Mutating a minibinder against vanillate O-demethylase oxygenase

The surface covered by the binder is a patch of beta strands and neighbouring loops on the vanillate O-demethylase oxygenase of Nitratireductor indicus. All structures and binding outcomes here are predictions from modeled complexes, not measurements.

The target sequence, possibly just one domain of the protein: MSGHARAVWVAVAESGEVGRHLLACNAGDRPLVLFRRENGDPAALDDECWHRMLPLSNGRLEGDQLICAYHGLAFDPEGRCVRARLGPPPRNACVQAYPAVEAHGMVWVRIEMTEMPENGGSIGLGSVRSALPPQ

The starting binder, 84 residues long: MEKPFLRRVRIRKLSGDRRQIEVEIGDQKIIFPFRQSDLLRNPDHFFKVFADIAKEFFDDFDDELVKEFQQAFNKLIRKLKRLQ

Computed backbone of the complex, before any changes:
């Protein structure tokens, strides 16, 4: 238990870039796939298929289900496998889903992050620290 | 338990005029890209936008945190203007 996991809201795409198609993007180092549900709400999943062989963004969107290109598993916007090509879907097949909202012309995704080391620091403008001490 | 507090407001350079503001309050963080020229042209507008975003995403974002954020934001704007 590190205790440093943080909830981070990341603006990952402009609202106009997200539609009824699969859009690969990143939240920091985390590859994601974005799409809109049929009702217009954004959805965000890890861009790695359950089999870990292909990005989910290489698949296709059918209704509100993302169909993996490799084995045809279908995932709902919450990352649960809801359909398989043969037989019932595996009960443990899932991908990580992330809360996604639309605000201020952007699509935002909430991720949990451990505290990250500084990557060589800020360049140019420097960090502005609050008058409050760091914790 | 304890009231969350403003931990850090940081701007990182992305490329050219593009920047990214990072706002940390308690255990939560917002990352938002912007153009520095847009920010400096109308900083009051951008403060309102950032405050609205914070109210939407941060738990317990109250009037005291708004004041702290305003103070940190004003310091940031002064620093950015001096670097020009």
């Amino acid at each position: 238990m590190s205790g440093h996991a943080r909830a981070v809201w990341v603006a990952v795409a402009e609202s106009g870039e997200v539609g009824r198609h699969l859009l690969a993007c990143n939240a920091g180092d985390r590859p994601l796939v974005l799409f809109r549900r049929e009702n217009g709400d954004p959805a965000a999943l890890d861009d790695e298929c359950w089999h870990r062989m292909l990005p989910l963004s290489n698949g296709r969107l059918e209704g509100d289900q993302l169909i993996c290109a490799y084995h045809g598993l279908a995932f709902d916007p919450e990352g649960r496998c809801v359909r398989a090509r043969l037989g019932p879907p595996p009960r443990n097949a899932c991908v990580q889903a992330y809360p996604a909202v639309e605000a201020h012309g952007m699509v935002w995704v909430r991720i949990e992050m451990t505290e990250m080391p500084e990557n060589g620091g800020s360049i140019g403008l420097g960090s502005v620290r609050s008058a409050l001490p760091p914790q | 338990m304890e009231k969350p507090f403003l931990r850090r407001v940081r701007i990182r350079k992305l490329s050219g005029d593009r920047r990214q503001i990072e706002v940390e309050i308690g255990d939560q963080k917002i990352i938002f890209p912007f153009r520095q020229s847009d920010l400096l042209r109308n900083p009051d507008h951008f403060f309102k936008v950032f405050a609205d975003i914070a109210k939407e995403f941060f738990d317990d974002f109250d009037d005291e945190l708004v004041k702290e954020f305003q103070q940190a934001f004003n310091k940031l704007i002064r620093k950015l203007k001096r670097l020009q």

The starting binder had no reliably modeled position on the target. It served as the first working design, meaning the best so far, on which each candidate was built and against which it was compared.

The first candidate was V49A/L83R, and its predicted grip on the target neither tightened nor loosened. It trimmed a side chain in the binder's second helix and replaced a leucine with a charged residue in the third. Neither position had a dependable placement before or after, so there were no contacts to interpret. The starting sequence stayed.

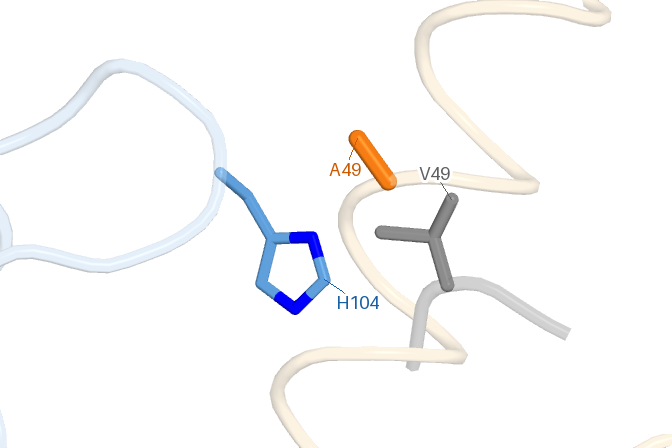
V49A near target H104, with the old side chain in gray, the new one in orange and target residues in blue. In every panel, a dashed line is a polar contact in that particular model; only those that persist from model to model count as bonds in the text.

For the binder carrying R10S, the computed association was on par with the working design. The small serine, replacing a long cationic side chain in the first strand, only grazed target G126. That apparently added little, and the mutation was not adopted on its own.

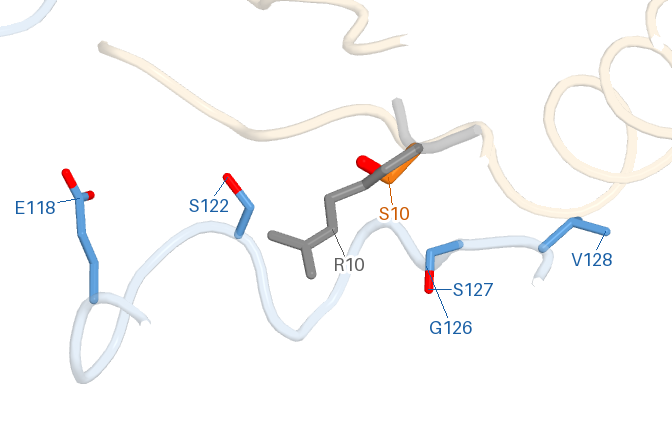
R10S with target E118, S122, G126, S127 and V128.

The I11V/D27E candidate was predicted to bind about as tightly as the working design. Binder V11, in the first strand, found no lasting contact, while the lengthened loop residue E27 brushed target H4, A5, R6 and A7. An acid near an arginine can form a salt bridge, but none appeared here. The pair was dropped.

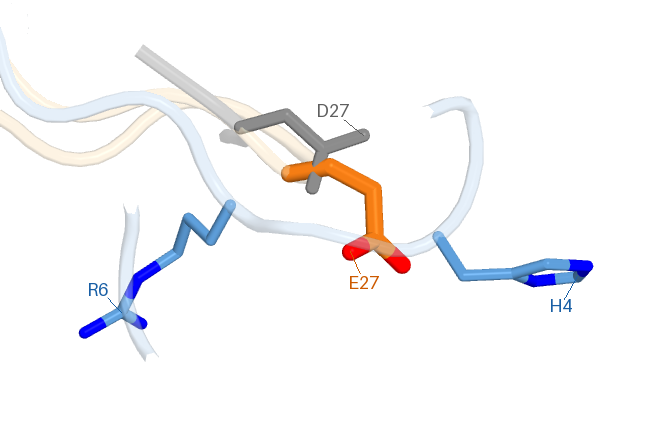
D27E with target H4 and R6.

In R10S/K29M, the modeled bond with the target was stronger, and this became the working design. The binder now had a defined position. M29, in its third strand, made backbone hydrogen bonds with target A7 and W9, as strands do when they pair, and its side chain rested against target V8 and M116. S10 had no persistent contact.

Since R10S alone had changed little, the difference came from K29M, at least with S10 present. Methionine is long and flexible like lysine but uncharged, so it probably suited those hydrophobic neighbours better.

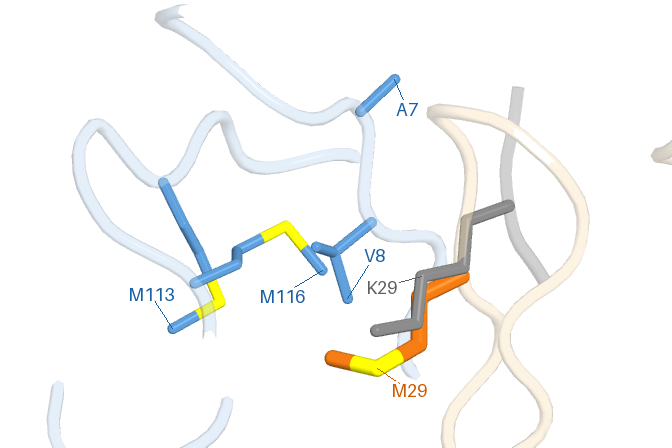
K29M with target A7, V8, M113 and M116.

With R19L/Q28E, the predicted grip loosened. In the binder's second strand, L19 settled against target L125, where the arginine had made no regular contact. In the third strand, Q28 had only skimmed target A7, whereas E28 pressed against it and formed a salt bridge with target R110. The binder also shifted, bringing its L6 against target S130 and giving it hydrogen bonds from the I11 backbone to target L125 and from R12 to target S122. These gains do not explain the decline, and neither mutation was kept.

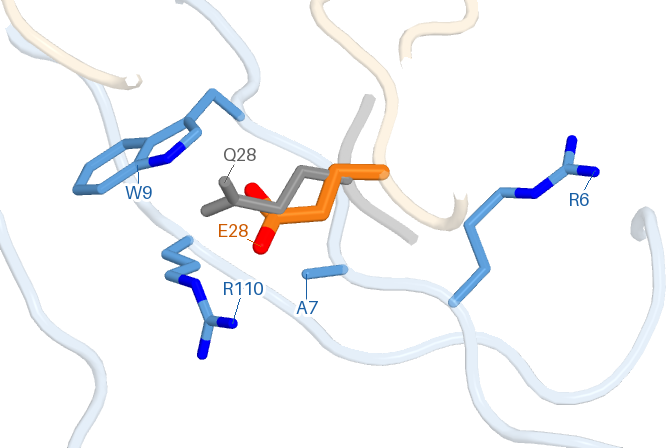
Q28E with target R6, A7, W9 and R110, the old binder overlaid on the new pose.

For G26D/Q28E, the computed association was strongly disfavored relative to the working design. Binder G26 had sat in the loop before the third strand without a lasting target contact, and Q28 had lightly touched target A7. The mutant could no longer be placed reliably. Losing a flexible glycine may have strained the turn, or acids on both sides of binder D27 may have crowded in too much charge. The two effects could not be separated, and the pair was discarded.

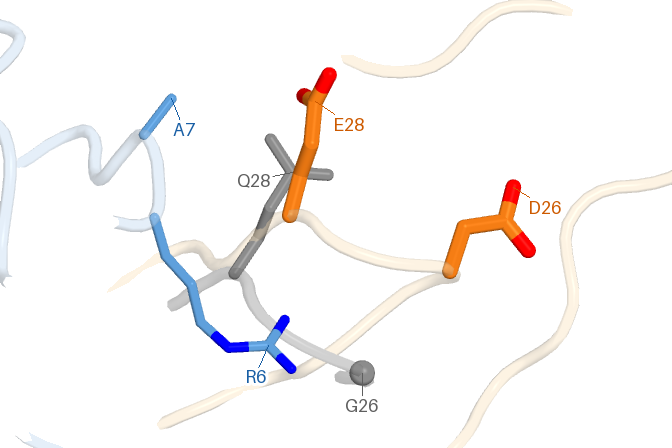
G26D/Q28E with target R6 and A7.

The F46Y candidate was predicted to bind far less tightly and was set aside. F46, in the binder's second helix, had no stable contact with the target, yet adding one hydroxyl left the complex without a well-defined arrangement. The contacts give no reason for this. One possibility is that the ring supports the binder's own core, where a polar group would be costly.

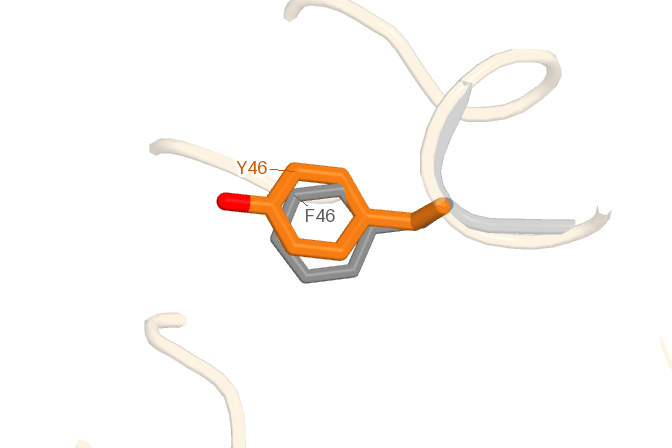
F46Y overlaid on the earlier design's pose, with no target residue near enough to show.

In F5L/S10G, the modeled bond was weaker than in the working design. Neither binder F5, in the N-terminal loop, nor S10 had been in regular contact with the target, but the placement became uncertain once both changed. Glycine tends to destabilize strands, and leucine fills less space than phenylalanine, so either might have disturbed the fold. Neither was carried forward.

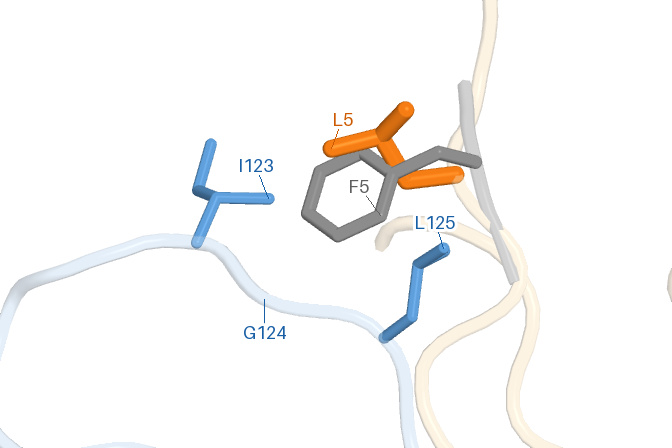
F5L overlaid on the earlier design's pose, with target I123, G124 and L125.

With L6E, the predicted grip loosened sharply. This binder loop leucine had no consistent target contact, and with glutamate there the binder lost its defined position. A charge may have disrupted local hydrophobic packing, though the interface contacts cannot confirm that. L6 stayed.

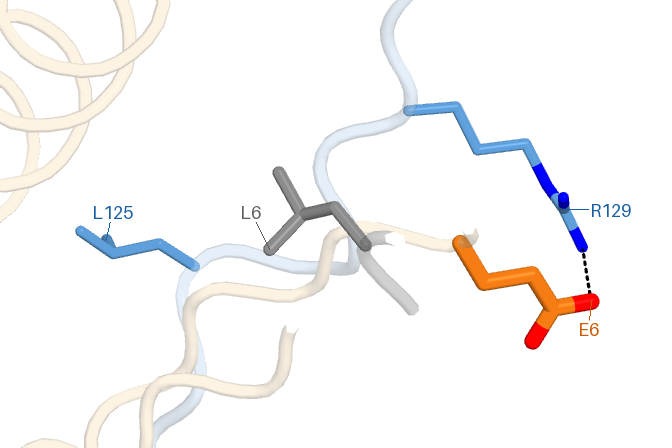
L6E with target L125 and R129.

For R35L, the computed association was on par with the working design. The arginine, in the binder's third strand, had not engaged the target, and the leucine made only glancing contact with target R129 and S130. The binder sat differently with no evident benefit, so the working design remained R10S/K29M.

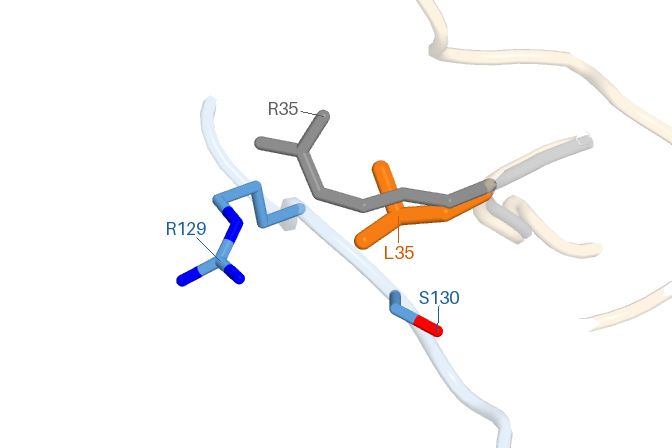
R35L with target R129 and S130, the old binder overlaid on the new pose.

The R7K/M29K candidate was predicted to bind less tightly. Binder position 7, in the first strand, lacked a steady contact with either side chain. The restored K29 kept the backbone hydrogen bonds to target A7 and W9 and still lay against V8, but the contact with target M116 was gone and the binder moved. Strand pairing therefore did not require methionine, whose advantage more likely lay in side-chain packing. R7K could also have contributed to the loss, and both mutations were dropped.

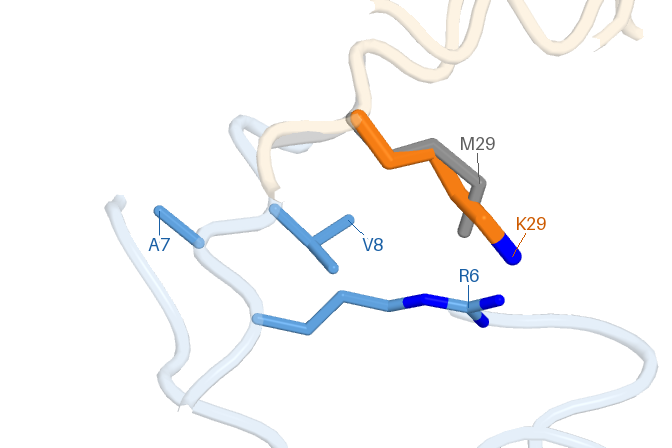
M29K with target R6, A7 and V8, the old binder overlaid on the new pose.

In E56D, the modeled bond was much stronger than in the working design. E56, in the binder's second helix, already hydrogen bonded to target H104. Aspartate, one methylene shorter, kept that bond and also nestled against the histidine. The binder shifted, and its K75 lost contact with target V128. The shorter acid plausibly let the helix sit more snugly by H104, outweighing that loss. The working design became R10S/K29M/E56D.

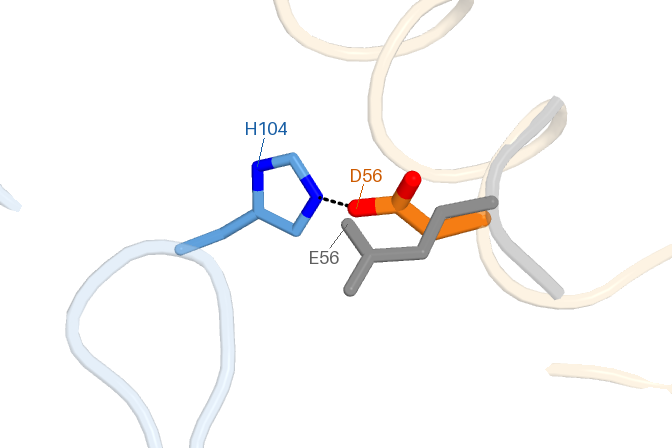
E56D with target H104, the old binder overlaid on the new pose.

With R12K, the predicted grip loosened. R12, in the binder's first strand, had no sustained target contact, and the lysine merely brushed target E118 and N119 as the binder shifted. The charge was unchanged, so arginine's shape or hydrogen bonding may have mattered, but the contacts leave the cause open. R12 was retained.

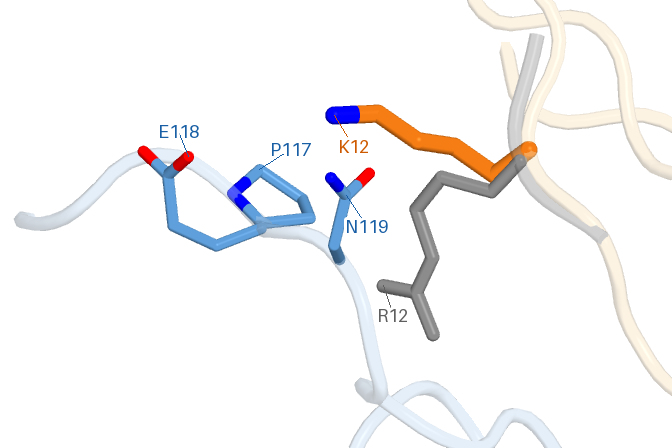
R12K with target P117, E118 and N119, the old binder overlaid on the new pose.

For Q28E/I30V, the computed association was heavily disfavored relative to the working design. Both mutations lay in the binder's third strand. E28 touched target A7 as lightly as the glutamine had. I30 had grazed target W9 and W108, while V30 sat firmly against W108 alone, and a shift brought binder F32 against target A11. The new packing does not account for the loss, which could not be assigned to either mutation. The pair was rejected.

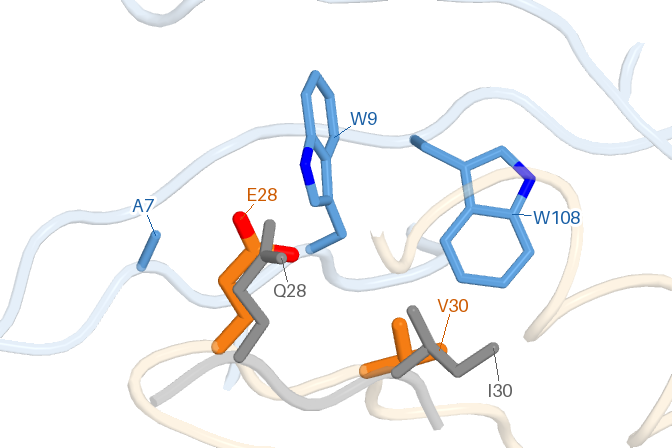
Q28E/I30V with target A7, W9 and W108.

The R12K/Q28E candidate was predicted to bind far less tightly and was also left behind. Binder K12 now leaned on target S122, while E28 skimmed target A7 and R110 without a salt bridge. The binder moved, with its F5, R8 and A72 meeting target P134, S127 and V128, respectively. R12K alone had cost less, so Q28E appeared to add a penalty here. Perhaps a charge was poorly tolerated beside the paired strands, given that even the earlier candidate with the R110 salt bridge had declined.

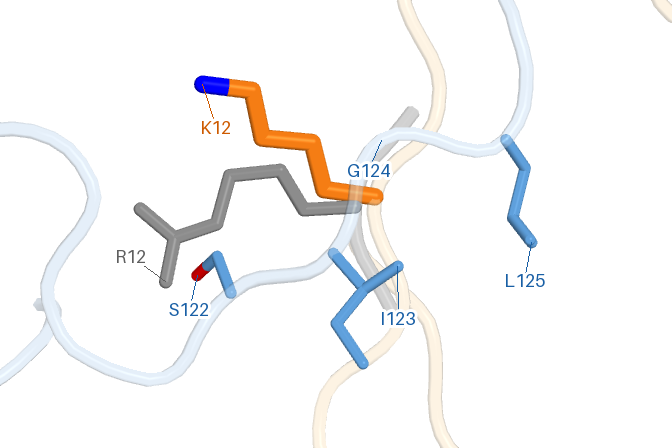
R12K with target S122, I123, G124 and L125, the old binder overlaid on the new pose.

In D56K, the modeled bond was far weaker than in the working design. The lysine gave up both the hydrogen bond and the close fit that aspartate had with target H104, and only brushed target V101 and A103. As the binder shifted, its I30 met target W108 and its V49 met H104, but its I31 lost contact with target V10. A long, positive side chain seemed unable to replace the acid as the histidine's partner, so D56 stayed.

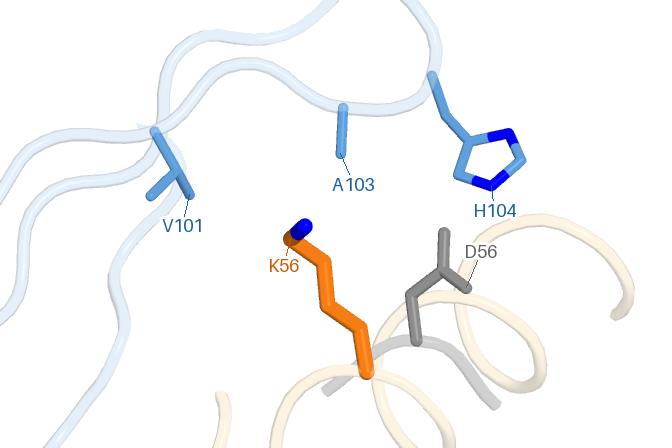
D56K with target V101, A103 and H104.

The best design overall was R10S/K29M/E56D, predicted to bind far better than the start and with a confidently modeled interface.

Its sequence: MEKPFLRRVSIRKLSGDRRQIEVEIGDQMIIFPFRQSDLLRNPDHFFKVFADIAKDFFDDFDDELVKEFQQAFNKLIRKLKRLQ

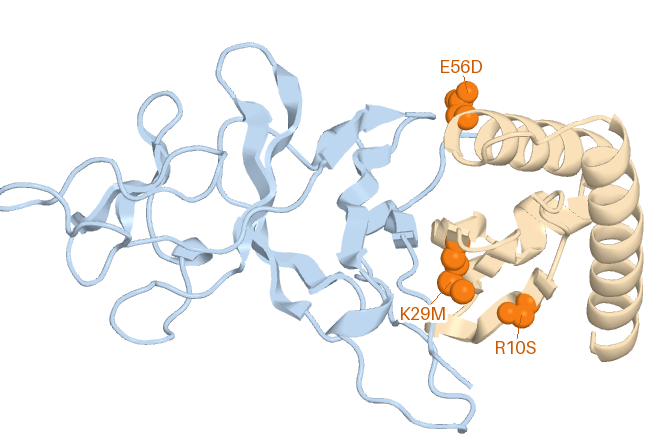
The final complex, with the target in pale blue, the binder in pale orange and the side chains that differ from the start as orange spheres.

For this target, the predictions favored a binder strand paired with the target's own, through backbone hydrogen bonds from binder M29 to target A7 and W9 and from binder I31 to target W9 and A11. Hydrophobic side chains suited this strand, with M29 against target V8, I31 against V8 and V10, and F32 against M106 and W108. The binder's second helix added bulky nonpolar groups, with I53 against target H104 and W108, and F57 against W9, V101 and W108. Two binder acids supplied polar contacts: E24 formed a salt bridge with target R6, and D56 hydrogen bonded to and fitted against target H104.

The clearest predicted preferences were methionine over lysine at binder position 29, and aspartate over glutamate or lysine at 56. The other main interface residues were never varied, so their support is structural only. The predictions argued against D56K, F46Y, L6E, R12K and every combination containing Q28E. They also favored caution with binder residues that had no steady target contact, and gave no consistent reward for extra contacts with the target's C-terminal stretch.